Scientist: The target is a transcription regulator PadR N-terminal domain-containing protein from unclassified Candidatus Bathyarchaeota.

Target sequence: MVKVPDMFIHGLERPIILWLLSHRPRHGYELILEFKRLTGRKLKPSIVYPFLHKLERNGFASGKWVEKGRRRIRYYSLTTKGEDLLRRIRKLFNKPLREVLLDMVSKRESSS

Starting minibinder: MRRSRRARRRRLLAAYLRDNVNYKALSPGEYERALDIADEIQEANPDLDPDAVIWDALVREAFQ

Co-folded model of the target and the binder:
Amino acid sequence: MVKVPDMFIHGLERPIILWLLSHRPRHGYELILEFKRLTGRKLKPSIVYPFLHKLERNGFASGKWVEKGRRRIRYYSLTTKGEDLLRRIRKLFNKPLREVLLDMVSKRESSS
Amino acid sequence: MRRSRRARRRRLLAAYLRDNVNYKALSPGEYERALDIADEIQEANPDLDPDAVIWDALVREAFQ
């Protein structure tokens, strides 16, 4: 007995951030844009940046400053420990996270 | 009195977890720790929805 998808998405910000980081290094603004593309929901900076910092402090992610013109942007990538964290979290879904996200995208495209 | 309210809250959180999470992927210890963490989060944040509380707790438990 599964609740409405909107409730399910409400708790998934952090798992989706981990999943996105597992594909390649990403910076915080990129995560906000990609999360909105995947879910249709705006990811709050107040969730993203504290979580990225927490991942780094605990050794789940590593950050790297990259100069872009006059500013520096911090890119994050998962460490081996971070990949293990993501694996444990993936097991908690009733189906693969990729399929959960694809179902969300499909519903938006068909409900136009 | 407080114990009664906390017991009811824990039961509601457990029901949500079982309905919405593949909880069988958790060991019994992980399950209980996740519910302990969720109970603490909900106590400190009475207005949060159970889905946010449960997933926050699951992520925190996995950090350990």

Colleague: Every structure and every effect on binding here is computed rather than measured.

Scientist: What happens with alanine in place of the binder's Val21 and aspartate in place of Phe63?

Colleague: The pair is predicted to be severely damaging, leaving no reliable binding pose. In the parent sequence, loop residue Val21 rests against target Leu92, while Phe63, in helix 3, nestles among target Phe51, Lys54, Leu55, Asn58, Phe60 and Leu85. A carboxylate probably suits that largely hydrophobic patch poorly, though shortening Val21 may also matter.

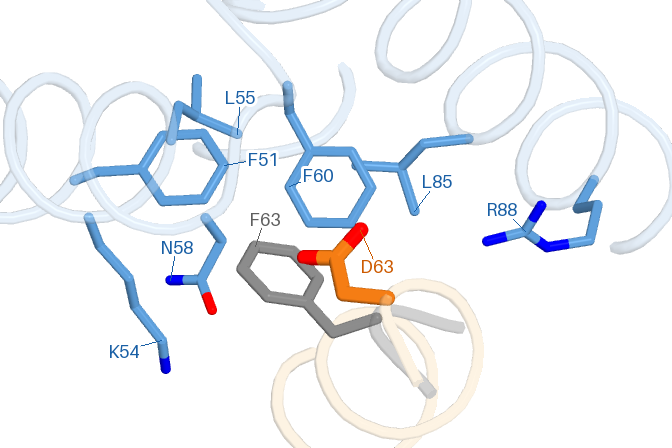
Aspartate (orange) in place of Phe63 (gray), overlaid on the parent pose near target Phe51, Phe60 and Leu85 (blue). The close-ups each come from a single predicted structure, whose polar contacts are dashed; the text counts only contacts that most of the models share.

Scientist: And glutamate in place of Asp51, with lysine in place of Leu58?

Colleague: This step is expected to reduce affinity sharply, and the binder cannot be placed with confidence. From helix 3, Asp51 meets target Met7 and Leu58 meets target Leu92. The longer acid may crowd its neighbours, or lysine may bring charge into a nonpolar contact.

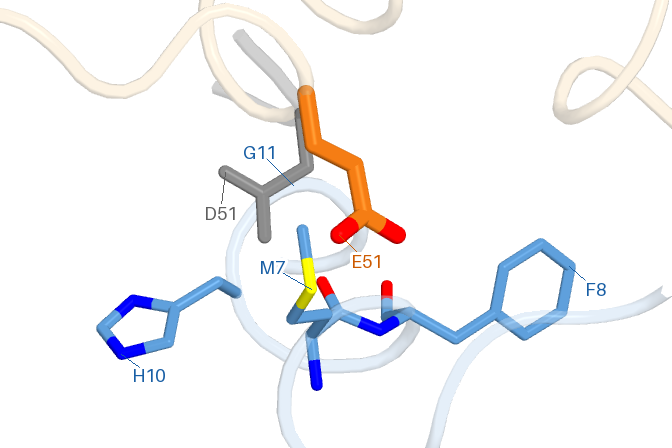
Glutamate in place of Asp51, overlaid on the parent pose near target Met7 and His10.

Scientist: What about glycine in place of Asp51 and glutamine in place of Asp56?

Colleague: Together they are predicted to improve binding greatly, and both enter the parent sequence. Gly51 gives up target Met7 and just grazes His10 and Gly11. Gln56 lies against target Arg14, whereas Asp56 had no steady partner. Relieved crowding, the added contact or both could be responsible.

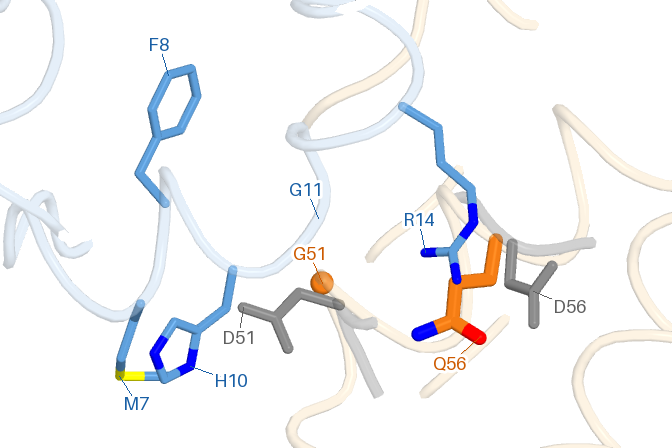
Glycine in place of Asp51 and glutamine in place of Asp56, with target Met7, His10 and Arg14.

Scientist: How does threonine in place of Trp55 fare?

Colleague: It badly underperforms in silico, with no dependable pose. The tryptophan reaches from helix 3 to target Gly11, Leu12, Leu92 and Phe93, bridging two distant stretches of the chain. Threonine is probably too small to span them.

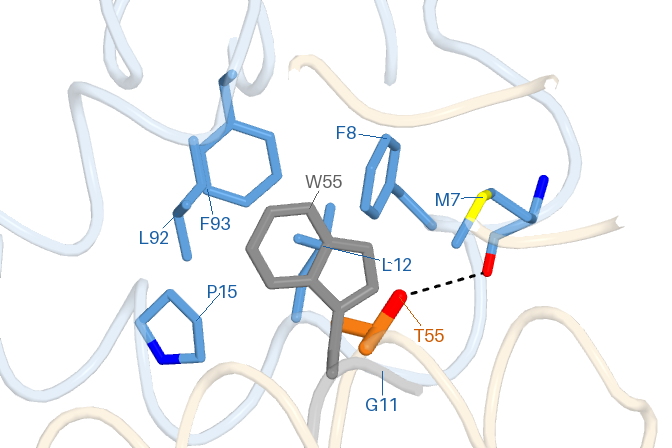
Threonine in place of Trp55, with target Leu12, Leu92 and Phe93.

Scientist: And leucine in place of Glu61?

Colleague: That is predicted to be advantageous and is carried forward. Neither side chain at this helix 3 position steadily touches the target. A backbone hydrogen bond to target Asn94 shifts from binder Asn22 to Asn20, but the contacts do not really explain the gain.

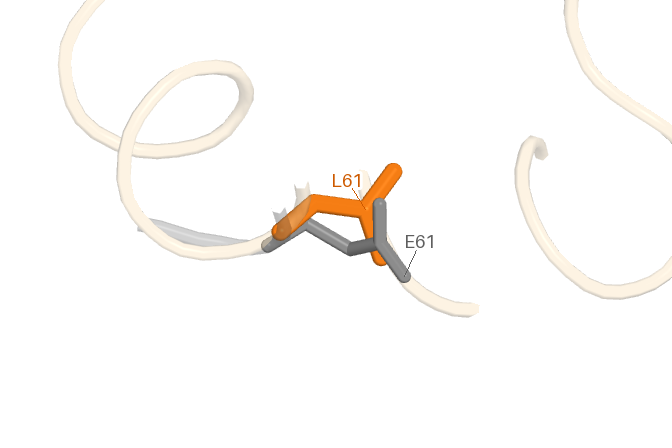
Leucine in place of Glu61, with no target residue near enough to draw.

Scientist: What follows from threonine in place of Tyr16 and histidine in place of Asn20?

Colleague: These helix 1 replacements are predicted to impair binding, so neither stays. Thr16 loses tyrosine's faint contact with target Met7 and His10. His20 only brushes target Met7, Phe8 and Asn94, and the bond to Asn94 returns to binder Asn22. Binder Asp49 also loses its hydrogen bond to target His10, and binder Val59 its contact with target Phe51. These losses may add up.

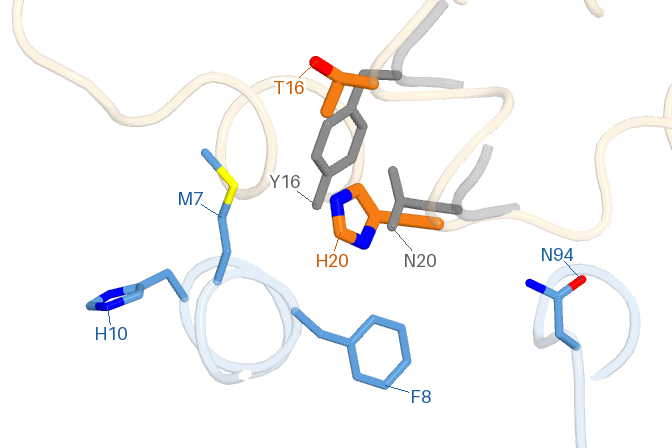
Histidine in place of Asn20 and threonine in place of Tyr16, with target Met7, His10 and Asn94.

Scientist: Suppose we take leucine in place of Asn22 and methionine in place of Trp55.

Colleague: The step is predicted to be highly damaging, and no convincing complex forms. Loop residue Asn22 hydrogen-bonds to the backbone of target Lys91 and Leu92. Leucine's side chain cannot form such bonds, and methionine lacks tryptophan's broad ring, so either could be at fault.

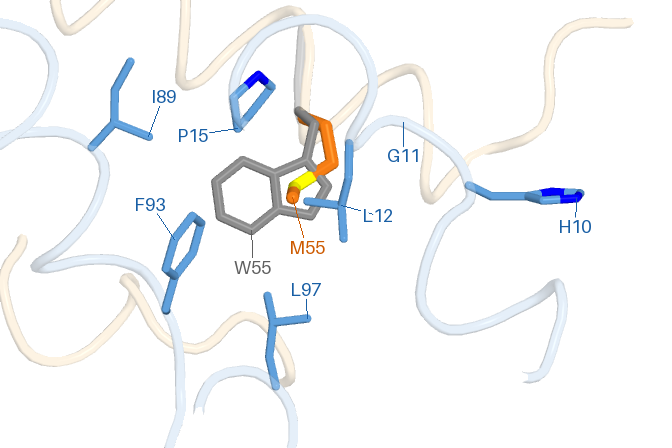
Methionine in place of Trp55, overlaid on the parent pose near target Leu12, Pro15 and Phe93.

Scientist: And serine in place of Trp55, with methionine in place of Ala62?

Colleague: They are expected to reduce affinity greatly, leaving the pose uncertain. Serine would leave the tryptophan's space mostly empty. Ala62, in helix 3, sits against target Ile89 while its backbone hydrogen-bonds to Arg88, a close approach that methionine might obstruct.

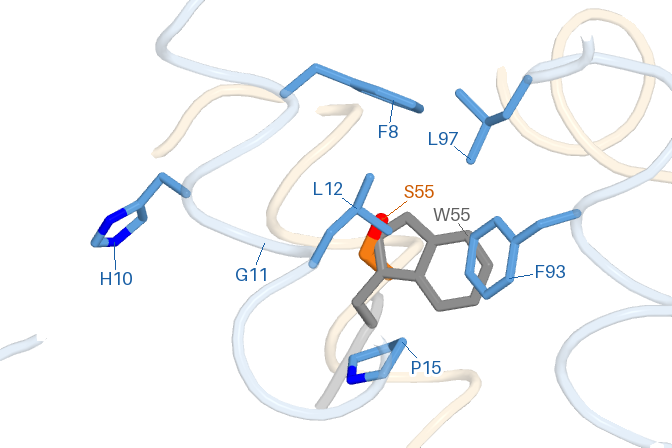
Serine in place of Trp55, with target Leu12, Phe93 and Leu97.

Scientist: What of lysine in place of Trp55 and alanine in place of Phe63?

Colleague: This variant underperforms in silico by a wide margin, without a trustworthy pose. Both aromatic rings go at once. Lysine would put charge beside target Leu12 and Phe93, while alanine probably cannot cover the patch around Phe60.

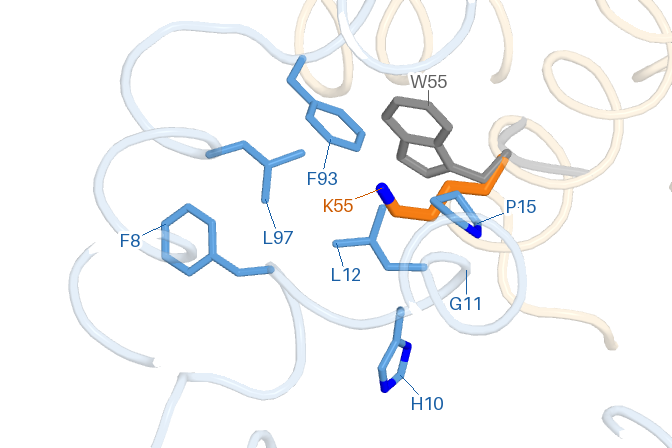
Lysine in place of Trp55, overlaid on the parent pose near target Leu12 and Phe93.

Scientist: How about leucine in place of both Val21 and Asp49?

Colleague: That is predicted to impair binding severely, with no clear docking arrangement. Loop residue Asp49 hydrogen-bonds to target His10, which a leucine side chain cannot do. At position 21, the extra bulk may fit poorly against target Leu92. The two effects cannot be separated.

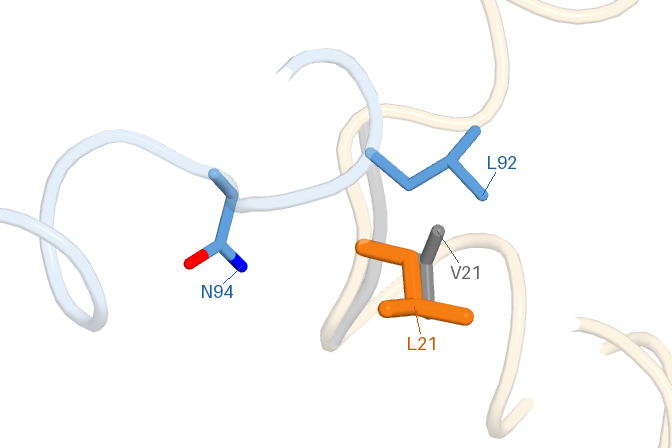
Leucine in place of Val21, overlaid on the parent pose near target Leu92 and Asn94.

Scientist: And histidine in place of Gly51?

Colleague: On its own it is predicted to be very damaging, and no reliable pose remains. Glycine only skims target His10 and Gly11, so its value probably lies in leaving room that a ring would take up.

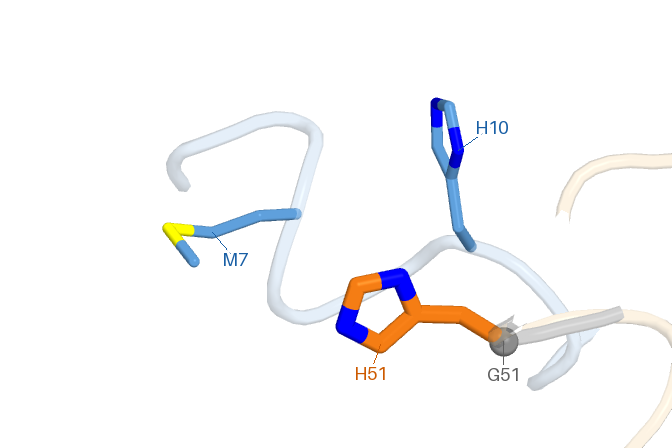
Histidine in place of Gly51, overlaid on the parent pose near target Met7 and His10.

Scientist: What happens with leucine in place of Asn20 and aspartate in place of Trp55?

Colleague: The step is expected to reduce affinity steeply, with no credible placement. Asn20 bonds to target Asn94 through backbone, which leucine might preserve. Aspartate in the tryptophan's hydrophobic site seems the likelier cause, since threonine alone there also loses the pose.

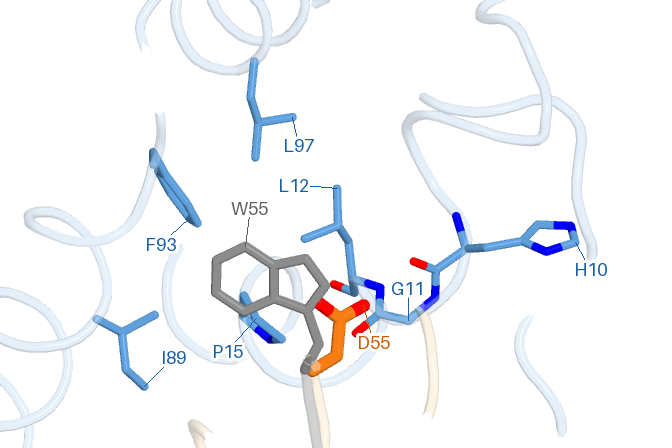
Aspartate in place of Trp55, overlaid on the parent pose near target Leu12, Ile89 and Phe93.

Scientist: And glutamine in place of Ala52, with methionine in place of Phe63?

Colleague: This pair outperforms the parent sequence in silico and takes its place. In helix 3, Gln52 settles against target His10 and Gly11, which alanine hardly reached. Met63 keeps target Lys54, Phe60 and Leu85 but loses Phe51, Leu55 and Asn58. Glutamine's reach may supply the gain while methionine stays hydrophobic enough, but neither is tested alone.

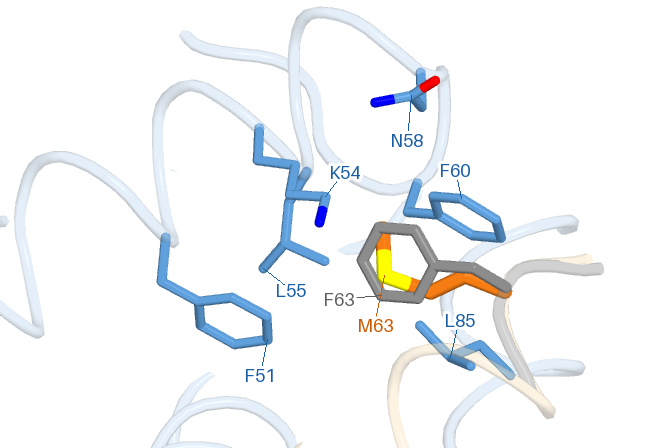
Methionine in place of Phe63, with target Lys54, Phe60 and Leu85.

Scientist: What about proline in place of Asp49 and methionine in place of Gln52?

Colleague: They are predicted to impair binding and are dropped. Met52 keeps glutamine's contacts, and binder Asn22 regains its backbone bond to target Asn94. Pro49 still touches target His10 but no longer hydrogen-bonds to it, a plausible source of the decline.

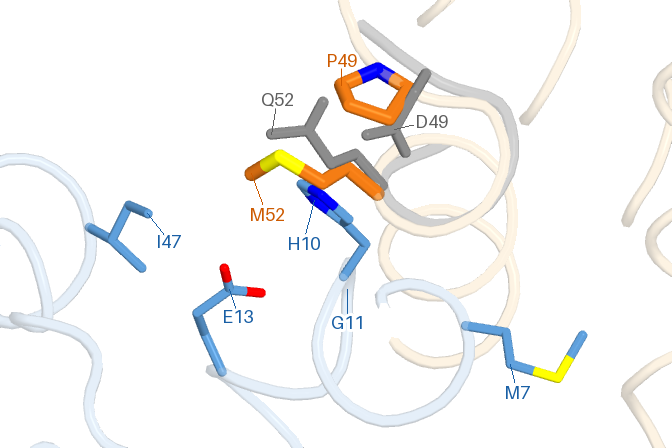
Methionine in place of Gln52 and proline in place of Asp49, with target His10 and Gly11.

Scientist: How does glutamate in place of Asn22 fare?

Colleague: It underperforms heavily in silico, leaving the complex undefined. Asparagine's amide can donate a hydrogen bond to the backbone of target Lys91. Glutamate is longer and its carboxylate cannot donate, which may also disturb the adjoining backbone pairing with Leu92.

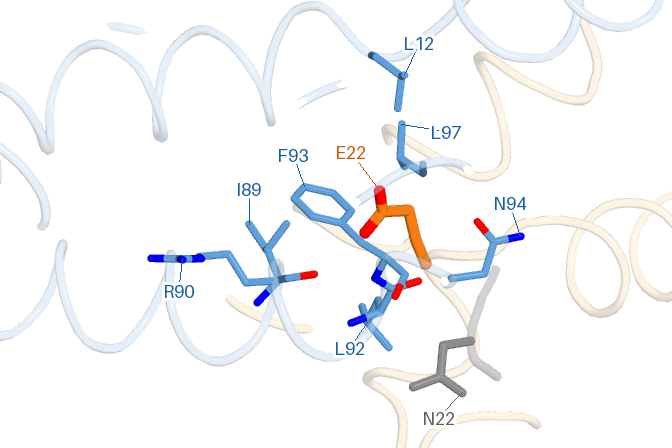
Glutamate in place of Asn22, overlaid on the parent pose near target Leu92 and Asn94.

Scientist: And aspartate in place of Val59, with tryptophan in place of Ala62?

Colleague: The combination is predicted to be strongly damaging, with no dependable pose. Val59 sits among target Pro15, Phe51 and Ile89, where burying a charge is probably costly. Tryptophan may also be too large for alanine's spot beside target Arg88 and Ile89.

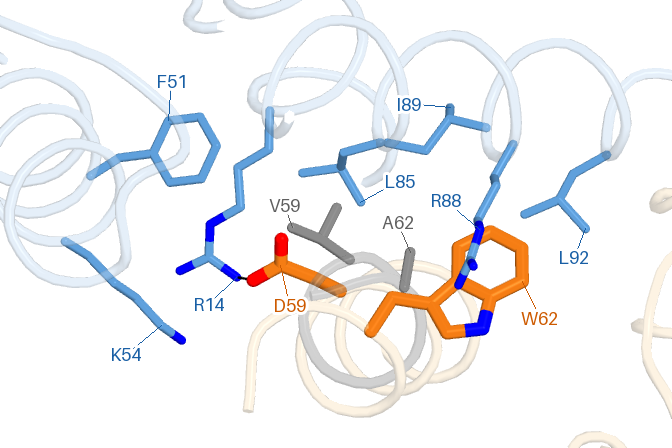
Tryptophan in place of Ala62 and aspartate in place of Val59, with target Phe51, Arg88 and Ile89.

Scientist: Which design comes out best overall?

Colleague: The one carrying Gly51, Gln52, Gln56, Leu61 and Met63, which together are expected to enhance affinity greatly over the start: MRRSRRARRRRLLAAYLRDNVNYKALSPGEYERALDIADEIQEANPDLDPGQVIWQALVRLAMQ

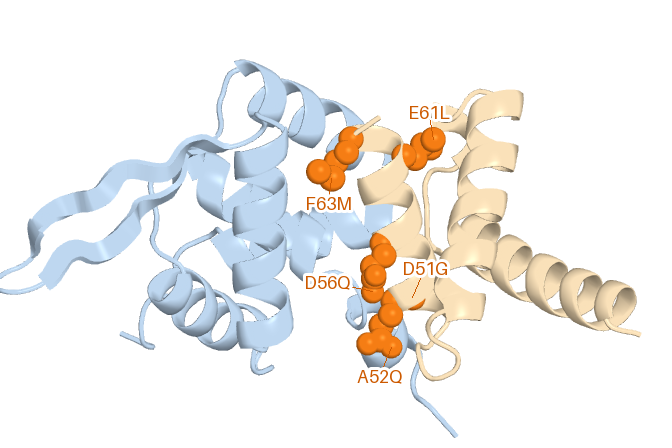
The final complex, with the target pale blue, the binder pale orange and side chains that differ from the start as orange spheres.

Scientist: So what does this target want from a binder?

Colleague: The predictions favor a hydrophobic face on helix 3: tryptophan at 55 bridging target Leu12 and Phe93, leucine at 58 against Leu92, compact Val59 and Ala62 against Ile89, and methionine or phenylalanine at 63 beside Phe60 and Leu85. Binder Val21 and Leu26 help enclose target Leu92.

Around that core they favor polar contacts: binder Asn22 with the target backbone at Lys91 and Leu92, Asn20 with target Asn94, Asp49 and Gln52 with target His10, and Gln56 with target Arg14. Glycine suits position 51, and leucine helps at 61 for unclear reasons.

The clearest things to avoid, each seen in a single replacement, are a small polar residue at 55, a bulky ring at 51 and glutamate at 22. Paired replacements also argue, less directly, against charge at 58, 59 or 63 and bulk at 62.